# Changing a nanobody against a flavin mononucleotide-binding protein

The surface that this nanobody covers on its target, a flavin mononucleotide-binding protein, consists mainly of one face of a helix and a stretch of chain near the C-terminus. It mixes hydrophobic side chains with charged and polar ones, and the starting binder meets it mostly through CDR3.

Target sequence: MSTIADLELVKCTGLLTDNYVGHLAYIANNEPHVVPSTYFFDQDEKSILCFASNGHRINALRKCNTVSFQVDSIKSFRNWQSVQVHGTFQELTGDCAKLCLKRFAEGVQRTIDHENAERPHFLSHFSGKLQEAEMPVVYRIAVSKITGKSVRDFT

Starting binder: EVQLLESGGGLVQPGGSLRLSCAASGRTSSTAVMGWFRQAPGKGREFVATIRWSDGSTYYGDSVKGRFTISRDNSKNTAYLQMNSLRAEDTAVYYCAANPYSLFFLGFEVLYDYWGQGTQVTVSS

Here is the predicted structure of the unmutated complex.
Amino acid sequence: MSTIADLELVKCTGLLTDNYVGHLAYIANNEPHVVPSTYFFDQDEKSILCFASNGHRINALRKCNTVSFQVDSIKSFRNWQSVQVHGTFQELTGDCAKLCLKRFAEGVQRTIDHENAERPHFLSHFSGKLQEAEMPVVYRIAVSKITGKSVRDFT
Amino acid sequence: EVQLLESGGGLVQPGGSLRLSCAASGRTSSTAVMGWFRQAPGKGREFVATIRWSDGSTYYGDSVKGRFTISRDNSKNTAYLQMNSLRAEDTAVYYCAANPYSLFFLGFEVLYDYWGQGTQVTVSS
Repeated sequence: MSTIADLELVKCTGLLTDNYVGHLAYIANNEPHVVPSTYFFDQDEKSILCFASNGHRINALRKCNTVSFQVDSIKSFRNWQSVQVHGTFQELTGDCAKLCLKRFAEGVQRTIDHENAERPHFLSHFSGKLQEAEMPVVYRIAVSKITGKSVRDFT
Repeated sequence: EVQLLESGGGLVQPGGSLRLSCAASGRTSSTAVMGWFRQAPGKGREFVATIRWSDGSTYYGDSVKGRFTISRDNSKNTAYLQMNSLRAEDTAVYYCAANPYSLFFLGFEVLYDYWGQGTQVTVSS
């Protein structure tokens, strides 16, 4: 028998650290939106580093900076974990944006290298999004709250 | 550390061709991506092309796509930039650069830790 239980904070931050794709939730035109986003969890700064092209999403985030971010590991109906982060969008500019983009690249690469020792299949799709010549909008989610759920097995 | 040595620049007529070379020495594990940037007089540095060392995947800036080809020779730790159909606007100093992050071999110069001295390419009639 399995039940859903709260995931301890150390396991929540572990899930955030071990992954590099999650789902950003934001408000645009009074409607909730959810999009996949590549990210790096900077645990020391309690922030999630992201980037995106200029466009409707970034304009919406500038108007309403309250966001949520979700990451999961779903192996089966009886074996999954999910983490939700609440926080605020903060756009980075100038030298701070350049340094944070470098930190993001280092962190995501390290995570992918660790994962690819075991699962080598996602890199080609990801790298295509970063071929554009324009500097992306670099932003972070300043973390205010982290919660999680998982399935527990009972026998 | 990594050292990058460029060669192959020079004067060429419009429509002509040149081949640039960039030889890497030192800690080649820090050259997961090699590529080229260029800087025309009075302008910022522009991304030209990159190649991922591990699998040979290539990426090009829009202004050179279809005209320039980047390639590698693993035995010599050398990247090559074949420049065809050269135009006056291709006149610039071309810099070889190396990026230790194989995932991000993009046109964002901040990711490139190692740079060559530059070689001049001049396209003039």

Every structure and effect described here comes from calculation, not measurement. Numbering runs sequentially along each chain and follows no antibody scheme. Each design is compared with its parent, the best design up to that point, and changes always refer to the binder.

## 1. A32R

Binder Ala32, in CDR1, has no steady contact with the target. What happens when it becomes arginine?

Prediction: The design is predicted to bind better and becomes the parent. Arg32 rests against target Gln109 and forms a salt bridge with target Asp113. Its long, positive side chain probably helps by reaching a charge that alanine cannot. CDR3 contacts also rearrange, with binder Tyr101 gaining target Ala105 and leaving Gln109.

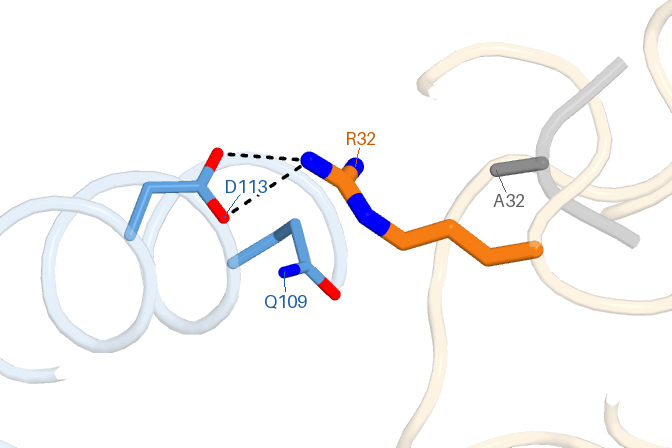
A32R beside target Gln109 and Asp113, with the old side chain gray, the new one orange and target residues blue. Throughout, dashed lines are the polar contacts of just the one model drawn; the description keeps to bonds found in a majority of the models.

## 2. Y101D and F104N

In CDR3, binder Tyr101 lies against target Ala105 and Glu106, while binder Phe104 touches target Phe51, Phe104 and Ala105. How do aspartate and asparagine fare in their places?

Prediction: The calculation strongly disfavors the pair and cannot place the binder reliably, so the parent stays. Losing both rings plausibly removes much of the packing against the helix, and aspartate may be repelled by target Glu106. The effects of the two changes cannot be separated.

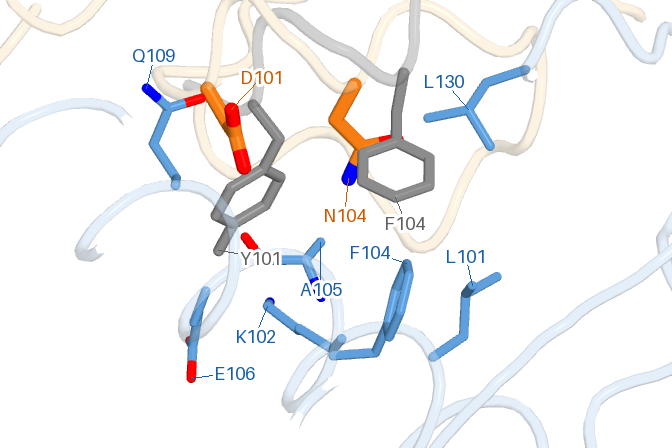
Y101D and F104N, overlaid on the parent's pose, near target Leu101, Phe104, Ala105 and Glu106.

## 3. Y101S and L111H

Binder Tyr101 covers target Ala105 and Glu106, and binder Leu111 meets target Leu101 and Lys102. What do serine and histidine do here?

Prediction: This design is predicted to bind far worse and is dropped. No dependable pose emerges. Serine is probably too small to cover the helix as tyrosine does, and histidine is a more polar neighbor for target Leu101. Either or both could be responsible.

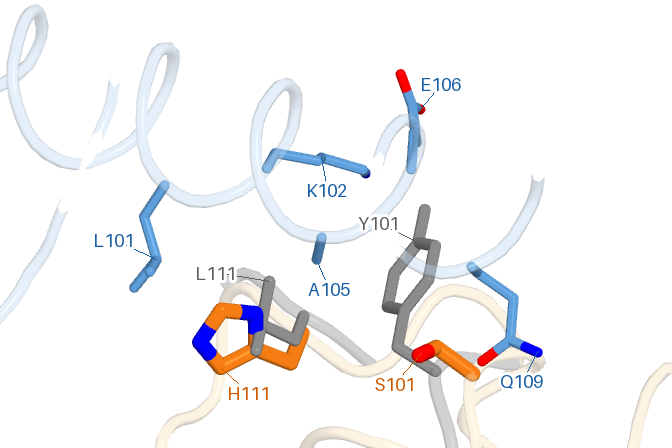
Y101S and L111H, overlaid on the parent's pose, near target Leu101, Lys102, Ala105 and Glu106.

## 4. L106P and V110F

Binder Leu106 touches target Gln131, and binder Val110 touches target Lys98. What follows from a proline at the first position and a phenylalanine at the second?

Prediction: The calculation favors the pair, and both are carried forward. Pro106 keeps the Gln131 contact. Phe110 spreads across target Lys98, Leu101 and Met135, and its backbone hydrogen-bonds to Lys102. Binder Leu103 also takes over contacts with target Phe51 and Phe104 from binder Phe104. The larger ring may fill hydrophobic space while proline steadies the loop, though this design does not apportion the credit.

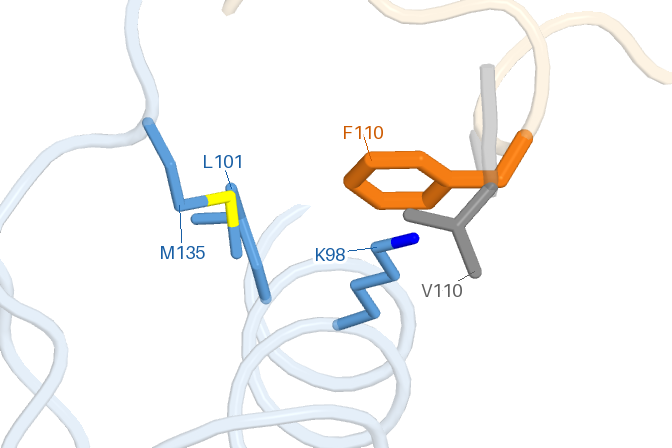
V110F among target Lys98, Leu101 and Met135.

## 5. T31I and V33A

Neither Thr31 nor Val33, in the binder's CDR1, touches the target steadily. Does it matter if they become isoleucine and alanine?

Prediction: The design is predicted to bind better, so it is the next parent. Neither new residue makes a steady contact. Binder Leu103 gains target Leu101, while binder Phe110 loses Met135 and binder Leu111 loosens from Lys102. These contacts do not explain the gain, which may come indirectly from loop shape.

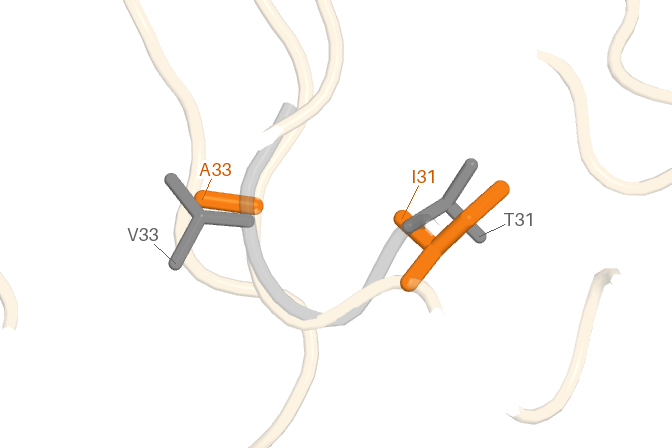
T31I and V33A, with no target residue near enough to be drawn.

## 6. S102M and F108S

Binder Ser102 hydrogen-bonds to target Gln109 through both backbone and side chain, and touches Leu123. Binder Phe108 lies against target Leu101, Glu134, Met135 and Pro136. What is the effect of methionine at 102 and serine at 108?

Prediction: The pair is disfavored and is not kept. Met102 retains the backbone bond and touches target Ile112 and Leu123, but loses the side-chain bond. Ser108 has no steady contact. The added packing apparently fails to make up for the lost hydrogen bond, the uncovered hydrophobic patch, or both.

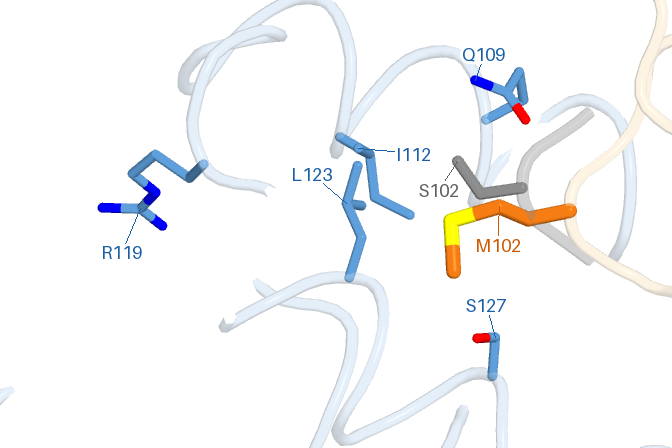
S102M near target Gln109, Ile112 and Leu123.

## 7. L103F

Binder Leu103 nestles among target Phe51, Leu101, Phe104 and Ala105. How does phenylalanine compare?

Prediction: It is predicted to bind worse, and leucine stays. Phe103 keeps the same neighbors and adds target Leu123, so lost contacts are not the explanation. The rigid, bulkier ring may fit this hydrophobic site less comfortably. Touching more of the target does not guarantee a better design.

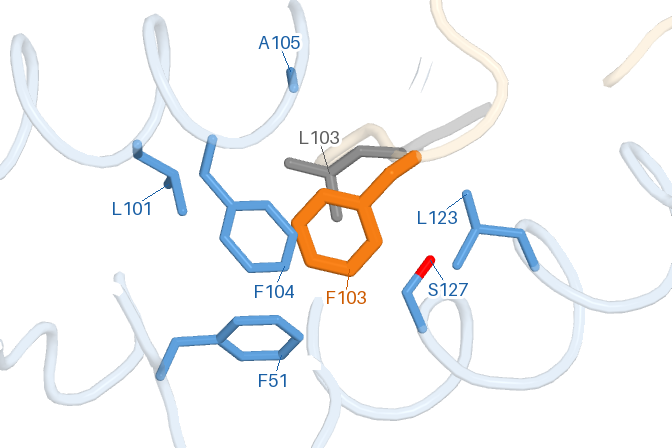
L103F among target Phe51, Leu101, Phe104, Ala105 and Leu123.

## 8. Y101G and S102L

Binder Tyr101 now lies along target Lys102, Ala105, Glu106 and Gln109, and binder Ser102 hydrogen-bonds to Gln109 and touches Leu123. What if they become glycine and leucine?

Prediction: The design is strongly disfavored, its placement is uncertain, and the parent remains. Glycine removes the ring and makes the backbone more flexible, while leucine cannot supply serine's side-chain hydrogen bond. Together they probably undo the loop's hold on the helix.

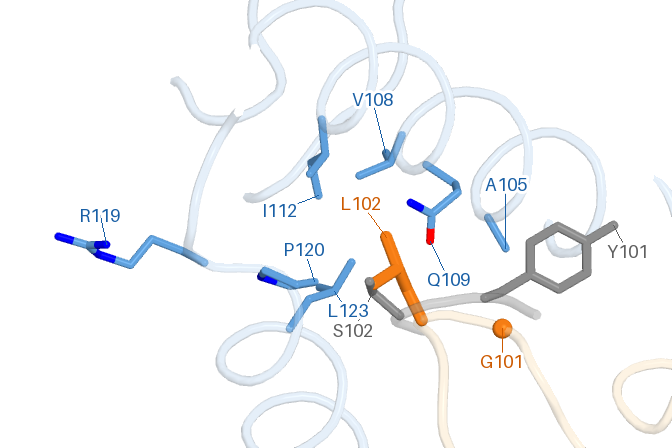
Y101G and S102L near target Ala105, Gln109, Ile112 and Leu123.

## 9. P106L

In the current parent, binder Pro106 has no steady target contact. What does restoring the original leucine do?

Prediction: The reversal is predicted to bind worse, so proline is retained. Leu106 makes no steady contact either. Binder Phe108 loses target Leu101, while binder Phe104 and Phe110 gain target Leu130 and Met135, respectively. This single change suggests that proline contributes in its own right, probably by restricting the shape of CDR3.

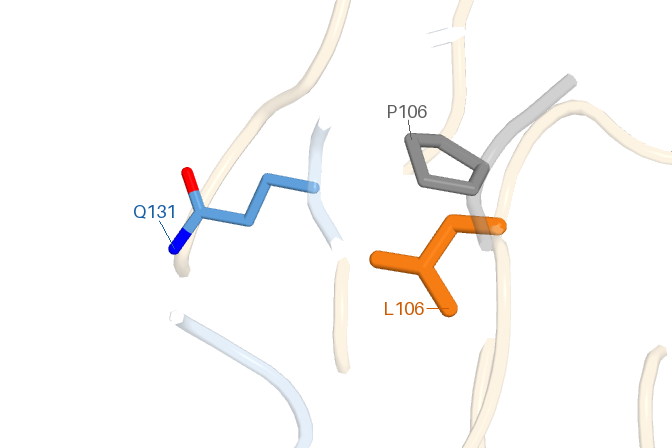
P106L near target Gln131.

## 10. P106E and D113H

Binder Pro106 has no steady partner, whereas binder Asp113 forms a salt bridge with target Lys102. How do glutamate and histidine, respectively, perform?

Prediction: The calculation strongly disfavors this design, which is set aside. The pose shifts, Glu106 finds no steady partner, and His113 only grazes Lys102. Binder Leu103 also loses target Phe51 and Leu101. Removing both the charge pair and proline's constraint is a likely cause, with the share of each unknown.

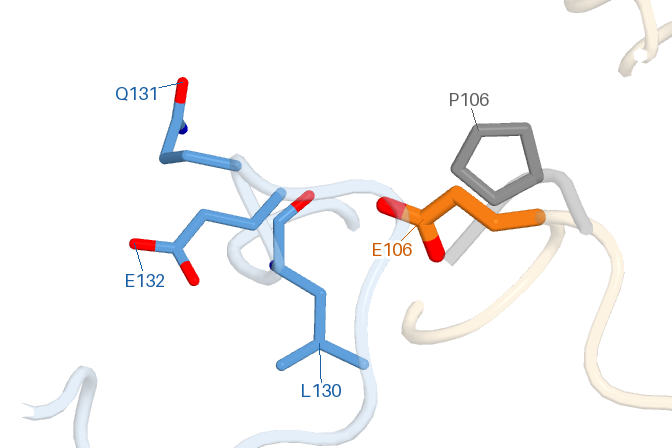
P106E near target Leu130, Gln131 and Glu132.

## 11. R52Q and L103Q

Binder Arg52, in CDR2, brushes target Gly128 and Gln131. Binder Leu103 occupies the site formed by target Phe51, Leu101, Phe104 and Ala105. What happens with glutamine at both positions?

Prediction: The design is predicted to bind far worse and is not carried forward. Neither glutamine touches the target steadily. A polar amide is a poor match for the hydrophobic site, making L103Q the likelier cause, although R52Q may contribute.

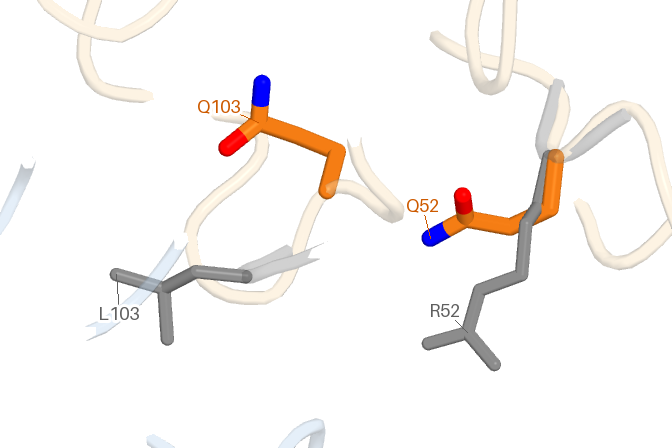
R52Q and L103Q, with the parent overlaid on the new pose and no target residue near enough to be drawn.

## 12. Y101P

Binder Tyr101 spans target Lys102, Ala105, Glu106 and Gln109. How does proline behave in this part of the loop?

Prediction: The change is disfavored, and tyrosine stays. The pose moves, with Pro101 reaching only Ala105 and Glu106. Binder Ser102 loses its hydrogen bonds to Gln109, and binder Leu103 leaves target Phe51. Tyrosine thus seems both to cover the helix and to help position its neighbors, which fits the earlier losses involving this position.

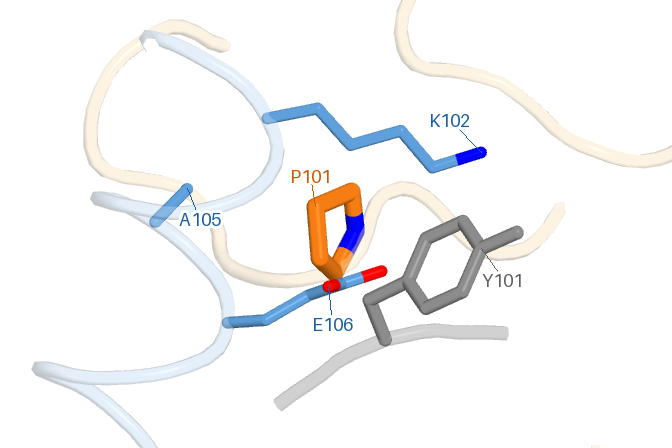
Y101P beside target Lys102, Ala105 and Glu106, with the parent overlaid on the new pose.

## 13. Y59G and L111Y

Binder Tyr59, in CDR2, hydrogen-bonds to target Gln131, and binder Leu111 lightly touches target Lys102 and Ala105. What comes of glycine at 59 and tyrosine at 111?

Prediction: This pair is predicted to bind far worse, leaving the parent in place. The binder has no reliable pose. Glycine gives up the hydrogen bond and may loosen CDR2, while tyrosine may crowd the helix. Neither explanation is tested alone.

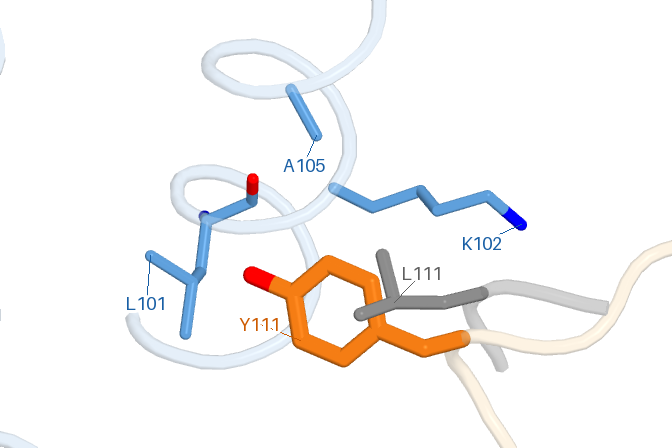
L111Y near target Leu101, Lys102 and Ala105.

## 14. R52S and L103I

Binder Arg52 skims target Gly128 and Gln131, and binder Leu103 sits against target Phe51, Leu101, Phe104 and Ala105. What do serine and isoleucine change?

Prediction: The calculation disfavors the design, and it is dropped. Ser52 has no steady contact, and in a shifted pose Ile103 touches target Arg119 instead of the hydrophobic site. Binder Asp55 gains a salt bridge with Arg119, but binder Ser102 loses its bonds to Gln109. Isoleucine branches closer to the backbone than leucine and may fit poorly, though the loss of arginine could also matter.

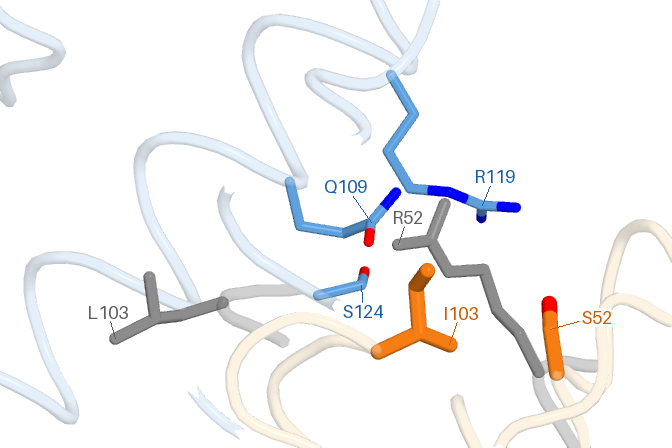
R52S and L103I with target Gln109, Arg119 and Ser124, the parent overlaid on the new pose.

## 15. F105V and F108L

Binder Phe105 touches target Phe51, Leu101, Leu130 and Pro136, and binder Phe108 touches target Leu101, Glu134, Met135 and Pro136. What happens when they become valine and leucine?

Prediction: The design is predicted to bind far better, and both changes are kept. Val105 lies against target Glu132 and Glu134, and Leu108 against Met135. Binder Phe104 gains a backbone-to-backbone hydrogen bond with target Glu132, binder Pro106 meets Ala133, and binder Phe110 regains Met135. Smaller side chains that remain hydrophobic may let CDR3 settle closer to the target's loop. The gain belongs to the pair.

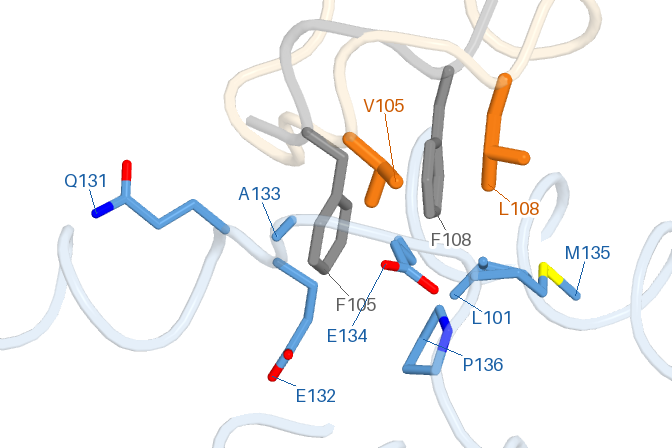
F105V and F108L beside target Leu101 and the loop from Gln131 to Pro136.

## What the predictions favor

Design 15 is the best overall. It carries T31I, A32R, V33A, F105V, L106P, F108L and V110F, and is predicted to bind far better than the start, with a confidently modelled interface.

Final binder: EVQLLESGGGLVQPGGSLRLSCAASGRTSSIRAMGWFRQAPGKGREFVATIRWSDGSTYYGDSVKGRFTISRDNSKNTAYLQMNSLRAEDTAVYYCAANPYSLFVPGLEFLYDYWGQGTQVTVSS

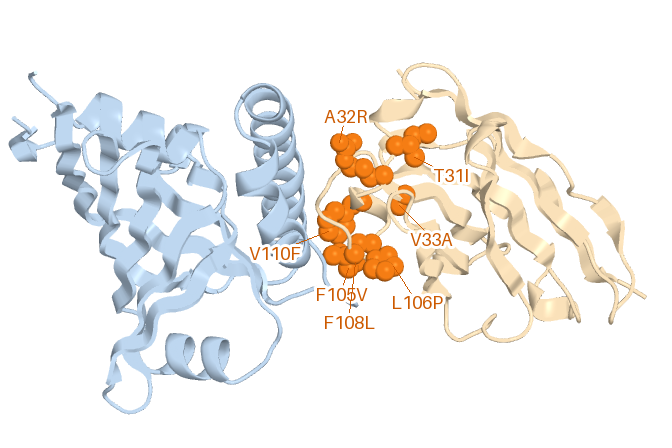
The final complex, with the target pale blue, the binder pale orange and side chains that differ from the start as orange spheres.

Along the target helix, the predictions favor a broad aromatic side chain at binder position 101, a small hydrogen-bonding serine at 102 facing target Gln109, and leucine at 103 in the hydrophobic site around target Phe51 and Phe104. Binder Phe110 covers target Lys98, Leu101 and Met135, and binder Asp113 supplies a negative charge for target Lys102.

Along the target loop, they favor close backbone pairing, with binder Phe104 hydrogen-bonded to target Leu130 and Glu132. This goes with modest hydrophobic side chains at binder positions 105 and 108 and a proline at 106. Binder Arg52 adds a hydrogen bond to target Gln131. In CDR1, Arg32 is favored when introduced, although its salt bridge is not among the final contacts, and Ile31 and Ala33 seem to help indirectly.

The calculations disfavor replacing binder Tyr101 or Pro106 and enlarging Leu103. On the weaker evidence of paired changes, they also argue against polar side chains at binder positions 103, 104 and 108, bulky ones at 102, histidine or tyrosine at 111, glycine at 59, and loss of the negative charge at 113.